# Editing an antibody against an AlpA family phage regulatory protein

The target, an AlpA family phage regulatory protein: MAKETIPTSGMIRPKRLAELLGVSESTIWRKAKNGTLPRPVKLSERVAAFDAVEINRWLAERREVA

The starting antibody Fv, with heavy and light variable domains: VH: QITLKESGPTLVKPTQTLTLTCTVSGFSLTKYNVNWIRQPPGKALEWLGVITLAGITLYNAAFMSRLTITKDNSKNQVVLTMNNMDPVDTATYYCARTTQLDDSEILLYWGQGTLVTVSS VL: DIQMTQSPSSLSASVGDRVTITCKASQDIDDELAWYQQKPGKAPKLLIYDASRRATGVPDRFSGSGYGTDFTFTISSLQPEDIATYFCQQYNDFSLTFGQGTKLEIK

Here is the predicted structure of the unmutated complex.
């Protein structure tokens, strides 16, 4: 069975993370704000993204990847 | 019409592996997440895990050591595998999809459920 | 995990009564709470989401309120068909959790 993977390094845009987790972008922002998802890094005044290493660490606490 | 239906064995012996299949219709597994939830007789619902449209899985920490969720998008099937079954795992098992309101992990569409009894 | 504590565990009321059920979250979940009705042998049915919004087709007698940690579900005038178990669910965390349920009976 094929599945997409989250990048192992670099930055993940909020829209891409939302697509991978099957939730809205607003849900990504709400969970980042409430601490149930790692906080994003500001890349510029209007751009933020998630550190792939931190996202993968967060995932490892919740599943084993097959 | 959106439907989900659980199928698999209704009786499992202790230590055996349970495999349940959720067959979906009316929506694509490439567009929606599917959750597994169980309900022991007379007890609260327990969320087991989710497989996302992208194939990412998230599990309840209490079950993650013996739980695997997989899917086949072309067959419209989501498969739950739970190792080392114990009589306390006796429950009705449901698969469920989130609402059309994509902002929430609210479970609007549920399968009918299948009772799995674990006994020797 | 976010724990949901529901009270009471059972409730007996007469047709026409106002029924109130509460859920308390172990941490702030904003308004990310749903209420479900479950009749014996059936899958749960969504009634309320985002603490206070009725799902499509749900009668006006069902309502919800709350924000943060304390939430209330109300049936304004109990009907015979409302005999069921009711429970809350939080979705503030990706790891979903449910209240233990309130069994509602007609006396």
């Amino acid at each position: 069975m094929a599945k997409e993977t989250i990048p192992t390094s670099g930055m993940i845009r909020p829209k891409r993370l939302a697509e991978l987790l099957g939730v809205s972008e607003s849900t990504i922002w709400r969970k980042a704000k409430n601490g149930t998802l790692p906080r994003p890094v500001k890349l510029s005044e209007r751009v933020a993204a998630f550190d792939a290493v931190e996202i993968n660490r967060w995932l490892a606490e919740r599943r084993e990847v097959a | 019409q959106i439907t989900l239906k659980e199928s698999g064995p209704t009786l499992v012996k202790p230590t055996q592996t349970l495999t349940l299949t959720c067959t979906v219709s009316g929506f694509s597994l490439t567009k929606y997440n599917v959750n597994w939830i169980r309900q022991p007789p007379g007890k609260a619902l327990e969320w087991l895990g989710v497989i996302t449209l992208a194939g990412i899985t998230l599990y309840n920490a209490a079950f993650m050591s013996r739980l695997t969720i997989t899917k086949d998008n072309s067959k419209n099937q989501v498969v739950l595998t739970m190792n080392n079954m114990d009589p306390v795992d006796t429950a009705t098992y449901y698969c469920a999809r989130t609402t059309q309101l994509d902002d929430s992990e609210i479970l609007l569409y549920w399968g009918q459920g299948t009772l799995v009894t674990v006994s020797s | 995990d976010i724990q949901m504590t529901q009270s009471p565990s059972s409730l007996s009321a007469s047709v026409g009564d106002r029924v109130t059920i509460t859920c308390k979250a172990s941490q702030d979940i904003d308004d990310e709470l749903a209420w479900y009705q479950q009749k014996p042998g059936k899958a749960p049915k969504l009634l309320i989401y985002d603490a206070s919004r009725r799902a499509t087709g749900v009668p006006d007698r069902f309502s919800g309120s709350g924000y943060g940690t304390d939430f209330t579900f109300t049936i304004s005038s109990l009907q015979p068909e409302d005999i069921a178990t009711y429970f809350c669910q939080q979705y503030n965390d990706f790891s979903l959790t449910f209240g233990q349920g309130t069994k509602l009976e007609i006396k």

The site centred on target Leu20 through Lys31, with Trp58, Arg62 and Arg63 alongside. Heavy CDR-H2 lay against target Leu20, Leu21 and Trp58, while CDR-H3 followed target Val23 to Arg30. Light Glu32 formed a salt bridge with target Arg30, and light Phe94 nestled among target Leu21, Val23, Lys31 and Trp58.

Numbering is sequential along each chain. All structures and binding effects here came from computation, not measurement. Each mutant was built on, and compared with, the best design so far, called the template.

## CDR-H2 and the surrounding loops

Per the model, changing heavy tyrosine 59 to tryptophan and heavy aspartate 103 to threonine probably left recognition intact. Heavy Tyr59 had contacted target Arg62 and Arg63, and heavy Asp103 had hydrogen-bonded to target Ser24, Ser26, Thr27 and Arg30. The mutant could not be placed reliably, and the template stayed.

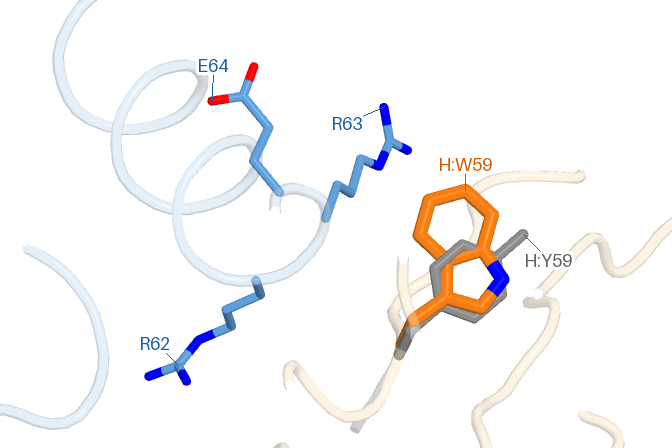
Heavy tyrosine 59 to tryptophan, with the old side chain gray, the new one orange, and target Arg62, Arg63 and Glu64 blue. In every panel, a dashed line is a polar contact in that particular model; some don't hold up in repeat predictions, and the text doesn't count them.

With heavy leucine 58 changed to isoleucine and light asparagine 92 to aspartate, predicted binding appeared diminished. Heavy Leu58 had touched target Trp58, and light Asn92 had hydrogen-bonded to target Lys31, Asn34 and Thr36. The new pose was uncertain, and neither edit could be singled out.

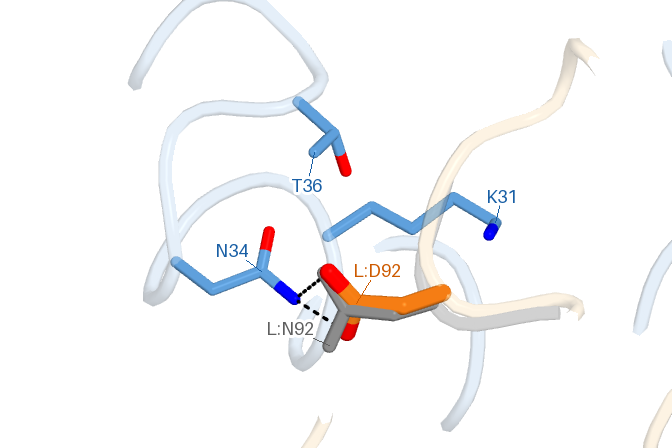
Light asparagine 92 to aspartate, with target Lys31, Asn34 and Thr36.

Under the edit of light alanine 55 to leucine, interaction was predicted to be favoured, and this mutant became the template. Neither side chain held a steady target contact. Elsewhere, heavy Ile56 reached target Leu20, while heavy Gln100 and the heavy Asp103 backbone gained contacts with target Ser24, suggesting an indirect effect.

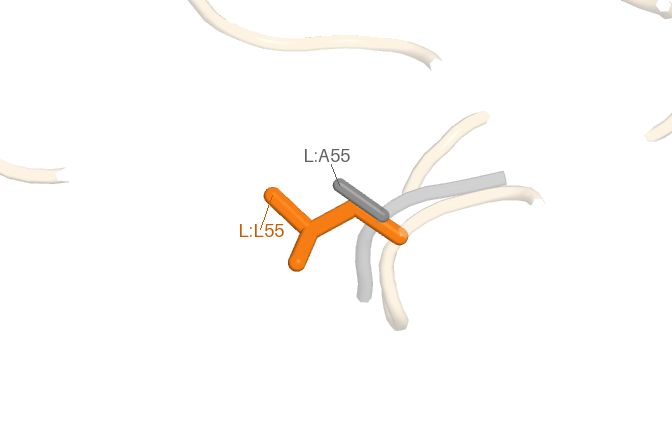
Light alanine 55 to leucine, with no target residue close enough to draw.

Against the target, the mutant taking heavy leucine 58 to tryptophan and heavy threonine 99 to aspartate was computed to perform far better than the template. Both edits were carried forward. The leucine had touched target Trp58 and Arg62; the broader tryptophan spanned target Leu21 and Arg62. Heavy Ile56 added target Leu21 and Leu59, although packing against target Gly22 and Glu4 thinned. Fuller hydrophobic coverage may have helped, but heavy position 99, without steady contact before or after, could also have contributed.

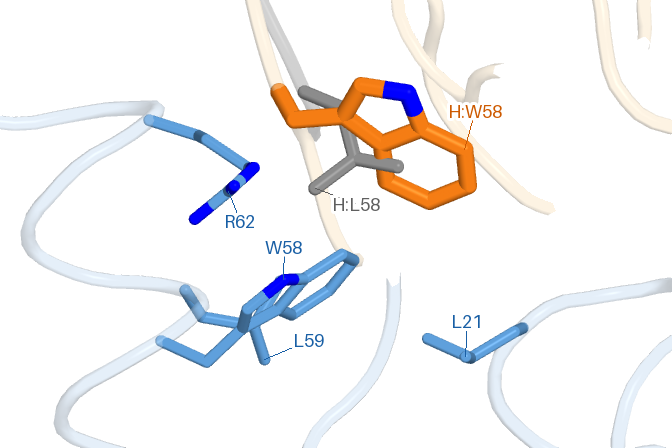
Heavy leucine 58 to tryptophan, with target Leu21, Trp58, Leu59 and Arg62.

## The hydrophobic patch and its polar border

Per the model, changing light asparagine 92 to tryptophan and light phenylalanine 94 to serine probably impaired recognition severely. The asparagine's backbone had bonded to target Lys31, and the phenylalanine had rested against target Lys31, Leu37 and Trp58. No dependable pose emerged, though serine would plausibly cover that patch poorly.

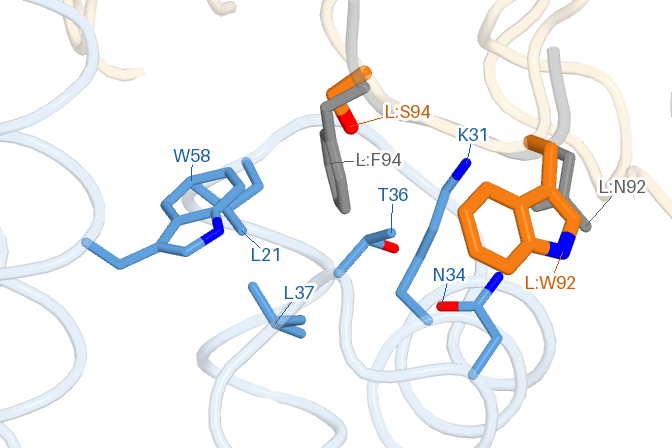
Light asparagine 92 to tryptophan and phenylalanine 94 to serine, with target Leu21, Lys31, Asn34, Thr36, Leu37 and Trp58.

With heavy threonine 52 changed to tyrosine, modelled binding appeared greatly diminished. Tyrosine still touched target Leu21 but lost the hydrogen bond to the target Leu20 backbone, presumably because its hydroxyl sat too far out.

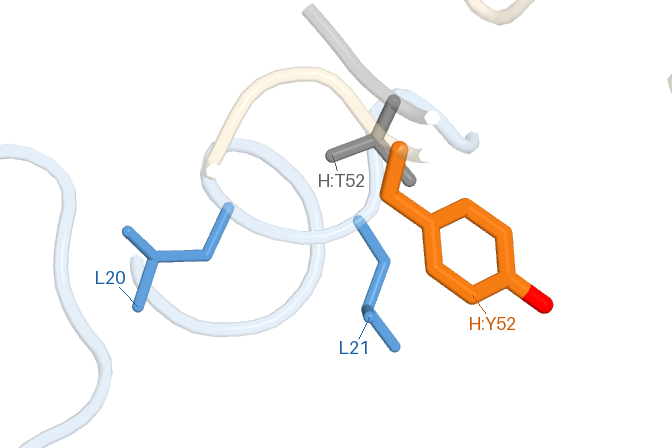
Heavy threonine 52 to tyrosine, with target Leu20 and Leu21.

Under the edits of heavy aspartate 103 to alanine and heavy serine 104 to glutamine, interaction was predicted to be strongly disfavoured. The aspartate's backbone had bonded to target Ser24, Thr27 and Arg30, while the serine only grazed that arginine. Either edit might have reshaped the loop, but the pose was too uncertain to tell.

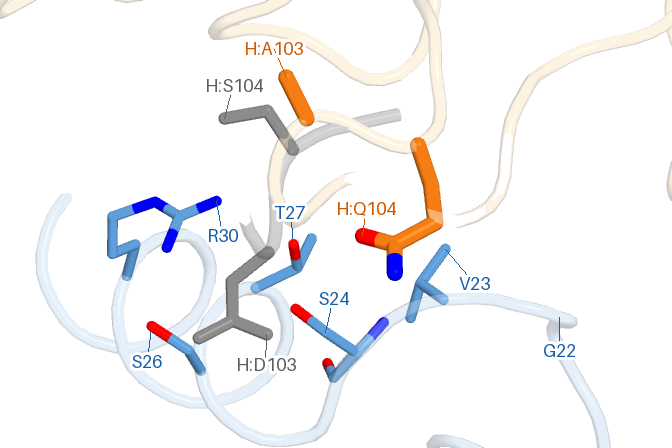
Heavy aspartate 103 to alanine and serine 104 to glutamine, laid onto the template's pose near target Ser24, Ser26, Thr27 and Arg30.

The mutant taking heavy tryptophan 58 to serine and light phenylalanine 94 to serine performed far worse than the template in the prediction. Together the rings had covered target Leu21, Lys31, Leu37, Trp58 and Arg62. Lost hydrophobic packing was a likely cause, although no reliable structure showed it.

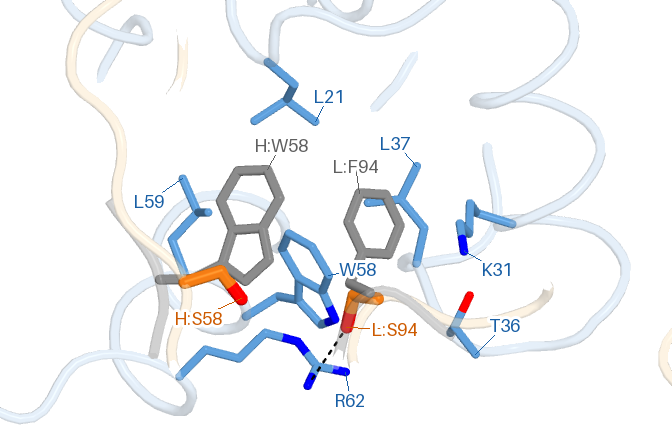
Light phenylalanine 94 and heavy tryptophan 58, each changed to serine, with target Leu21, Lys31, Leu37, Trp58 and Arg62.

Per the model, changing heavy tyrosine 59 to alanine and light phenylalanine 94 to valine probably weakened recognition sharply. Alanine kept the backbone hydrogen bond to target Arg62 but lost target Arg63. Valine kept target Lys31 and Trp58 but no longer reached Leu37. Either smaller side chain may have left too much surface uncovered.

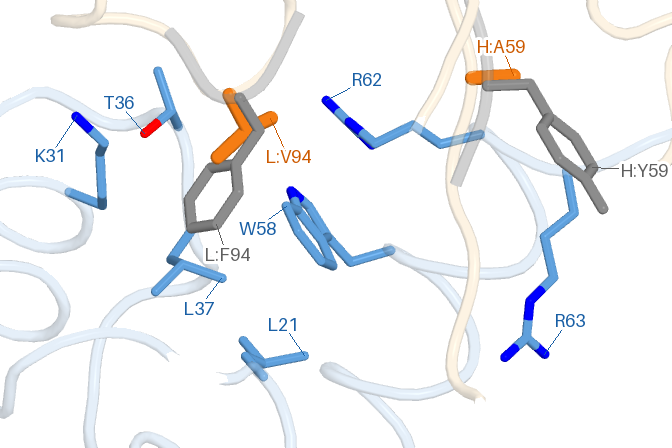
Light phenylalanine 94 to valine and heavy tyrosine 59 to alanine, with target Lys31, Leu37, Trp58, Arg62 and Arg63.

With heavy threonine 52 changed to valine, computed binding appeared much reduced. Valine has nearly threonine's shape, with a methyl in place of the hydroxyl. Like tyrosine, it kept target Leu21 but lost the bond to the target Leu20 backbone, suggesting that a precisely placed hydroxyl mattered.

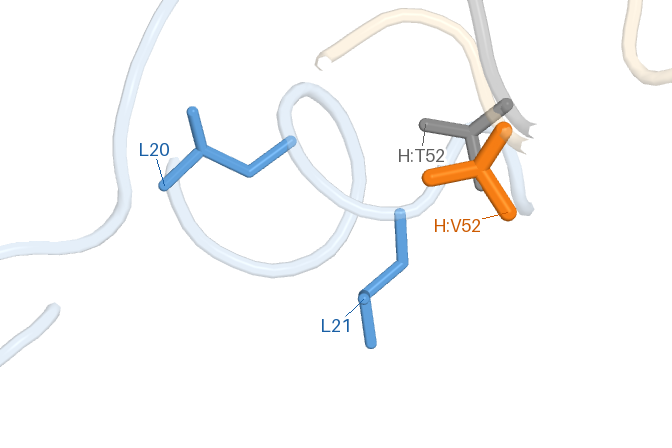
Heavy threonine 52 to valine, with target Leu20 and Leu21.

Under the edits of heavy tyrosine 59 to tryptophan and heavy aspartate 103 to leucine, interaction was expected to be heavily disfavoured. The new contacts could not be established. The same tryptophan had been tolerated alongside heavy Thr103, hinting that leucine suited the polar surface at target Ser24 and Ser26 poorly, although the template had changed since then.

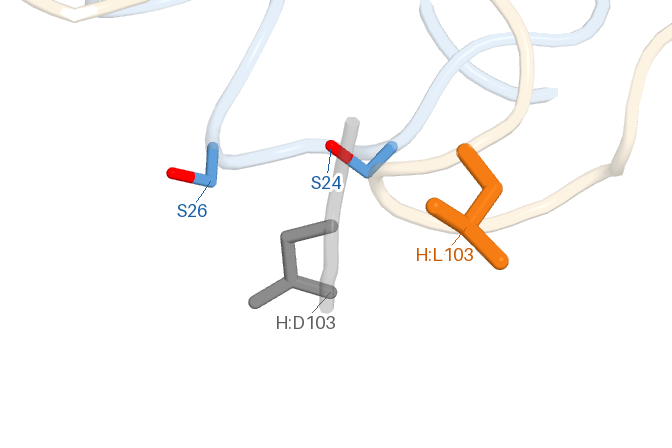
Heavy aspartate 103 to leucine, laid onto the template's pose near target Ser24 and Ser26.

Against the target, the mutant taking heavy serine 104 to methionine and light phenylalanine 94 to lysine was predicted to fare far worse than the template. Its pose was unresolved. A positive charge replacing the ring beside target Lys31, Leu37 and Trp58 could have been costly, as could extra bulk near target Arg30.

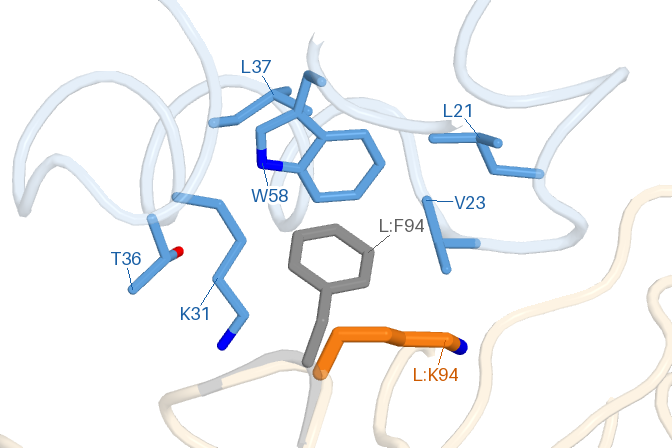
Light phenylalanine 94 to lysine, laid onto the template's pose near target Leu21, Val23, Lys31, Leu37 and Trp58.

## The rim and positions behind the interface

Per the model, changing heavy tyrosine 59 to serine probably impaired recognition. The backbone bond to target Arg62 survived, but contact with target Arg63 vanished. New contacts elsewhere, with target Met1, Glu61 and Glu64, apparently did not make up for the missing ring.

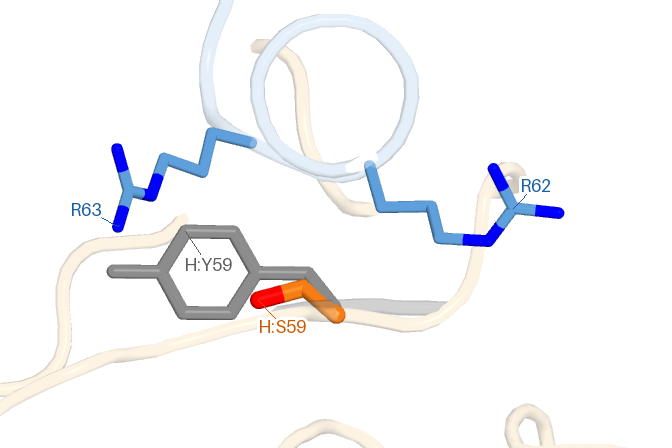
Heavy tyrosine 59 to serine, with target Arg62 and Arg63.

With heavy leucine 107 changed to isoleucine and light aspartate 31 to lysine, predicted binding appeared enhanced, and both edits entered the template. Neither position touched the target steadily, before or after. Heavy Ala54 regained target Glu4 while heavy Ile56 lost target Leu21, so the contacts offered no clear explanation.

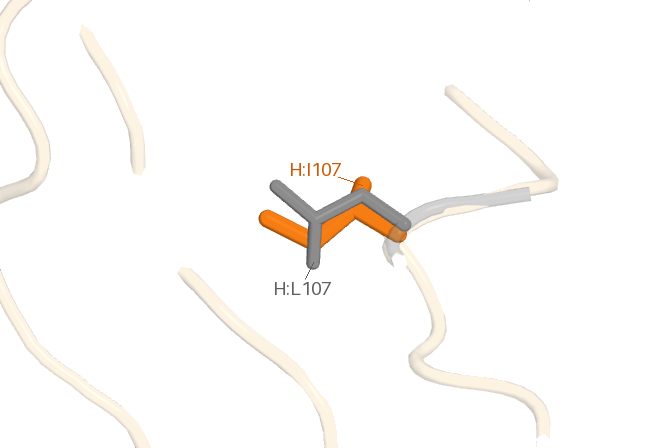
Heavy leucine 107 to isoleucine, with no target residue close enough to draw.

## Hydrogen bonds to the target backbone

Under the edits of heavy asparagine 33 to phenylalanine and heavy tryptophan 58 to valine, interaction was computed to be strongly disfavoured. The asparagine had bonded to the backbone of target Leu21 and Gly22, which a phenyl ring cannot do. Valine also offered less surface to target Leu21 and Arg62. Either could have mattered, and no trustworthy pose was found.

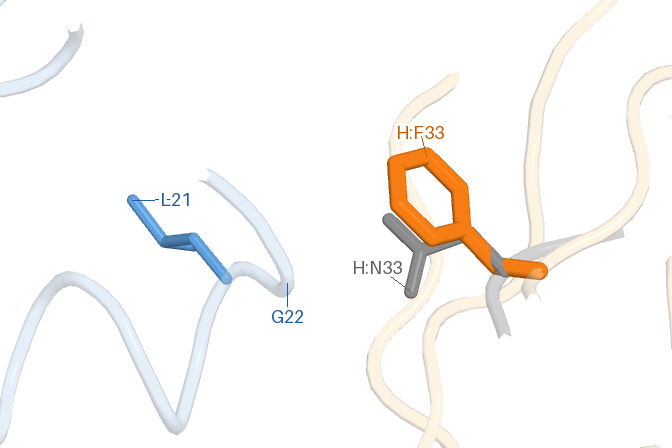
Heavy asparagine 33 to phenylalanine, with target Leu21 and Gly22.

The mutant taking heavy glutamate 105 to aspartate performed far worse than the template in the model. It kept the contact with target Val23 and the hydrogen bonds to target Ser24 and Thr27, even adding a bond to that serine. However, target Thr27 lost both its packing against this residue and its bond to the heavy Asp103 backbone. The shorter side chain may have tugged the loop out of position, outweighing a new salt bridge from heavy Asp103 to target Arg30.

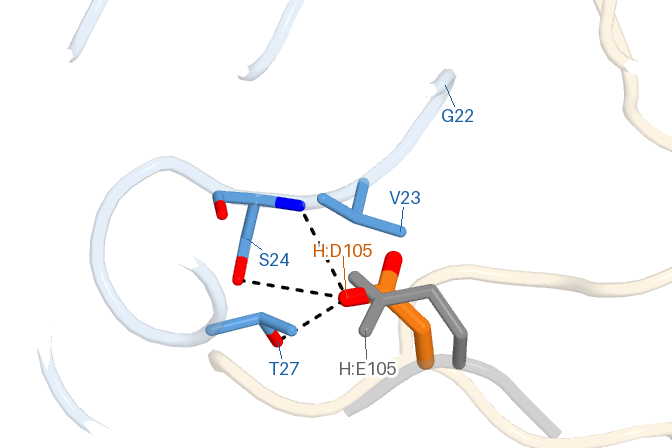
Heavy glutamate 105 to aspartate, with target Gly22, Val23, Ser24 and Thr27.

Per the model, changing heavy glutamine 100 to arginine probably left recognition unchanged, and the template stayed. Arginine still touched target Ser24 and added packing against target Val23 and a bond to its backbone. Meanwhile heavy Asn33 lost its hold on target Gly22, perhaps cancelling the gain.

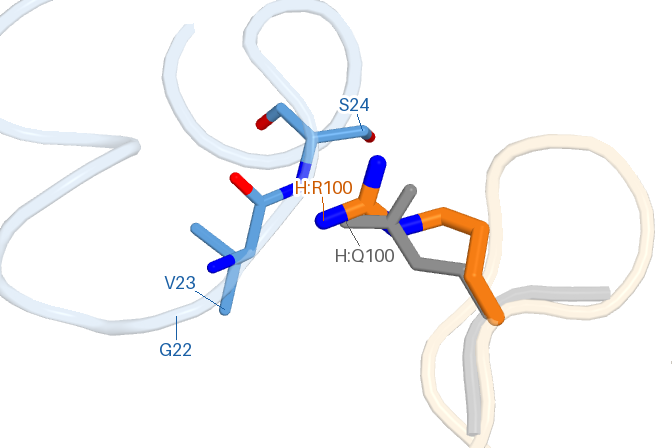
Heavy glutamine 100 to arginine, with target Gly22, Val23 and Ser24.

With heavy tyrosine 59 changed to leucine and light asparagine 92 to serine, modelled binding appeared diminished. Both positions kept their contacts, with leucine also reaching target Glu64 and serine bonding to target Asn34. Heavy Ala54 lost target Glu4, but the contacts did not clearly account for the decline.

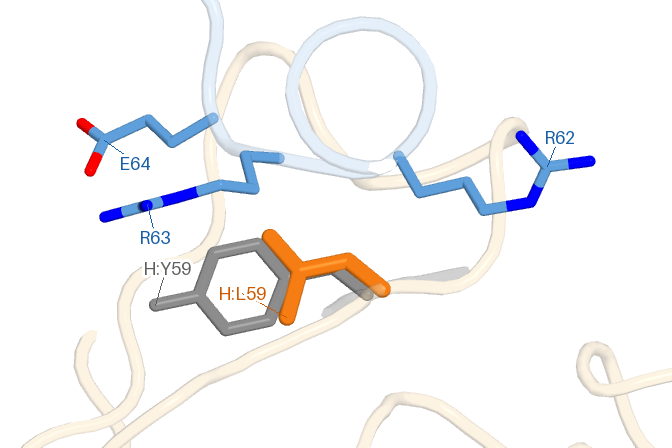
Heavy tyrosine 59 to leucine, with target Arg62, Arg63 and Glu64.

## What the target wanted from a binder

The best design carried heavy leucine 58 to tryptophan, threonine 99 to aspartate and leucine 107 to isoleucine, plus light aspartate 31 to lysine and alanine 55 to leucine. It was predicted to bind far better than the start, with a confidently modelled interface.

Its sequence: VH: QITLKESGPTLVKPTQTLTLTCTVSGFSLTKYNVNWIRQPPGKALEWLGVITLAGITWYNAAFMSRLTITKDNSKNQVVLTMNNMDPVDTATYYCARTDQLDDSEIILYWGQGTLVTVSS VL: DIQMTQSPSSLSASVGDRVTITCKASQDIDKELAWYQQKPGKAPKLLIYDASRRLTGVPDRFSGSGYGTDFTFTISSLQPEDIATYFCQQYNDFSLTFGQGTKLEIK

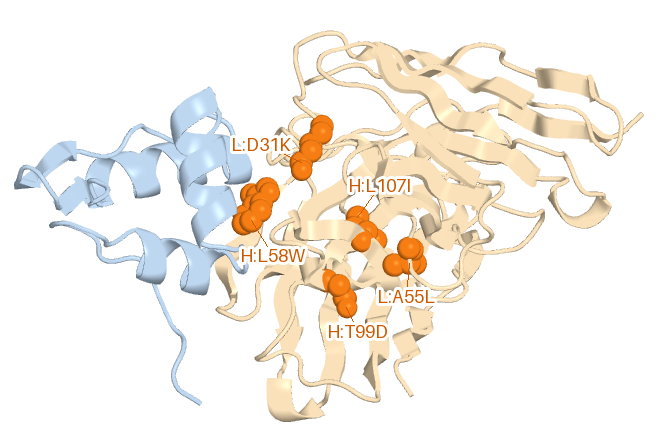
The whole final complex, with the target pale blue, the binder pale orange and the side chains that differ from the start as orange spheres.

The predictions favoured large aromatics at heavy 58 and light 94 over the target's Leu21, Leu37 and Trp58 patch, although that evidence came from paired edits. They also favoured heavy Tyr59 against target Arg63. Along target Leu20 to Arg30, they preferred polar residues of suitable reach: threonine at heavy 52, glutamate at heavy 105 and, less certainly, asparagine at heavy 33 and aspartate or perhaps threonine at heavy 103. Light Glu32, never edited, paired with target Arg30 and Lys31.

Designs were predicted to suffer when they shrank those aromatics, put charge at light 94 or traded hydrogen-bonding side chains for greasy ones. Even valine at heavy 52 and aspartate at heavy 105, both conservative swaps, were strongly disfavoured. The predicted gains kept the central polar residues in place, and each included an edit outside the contact surface.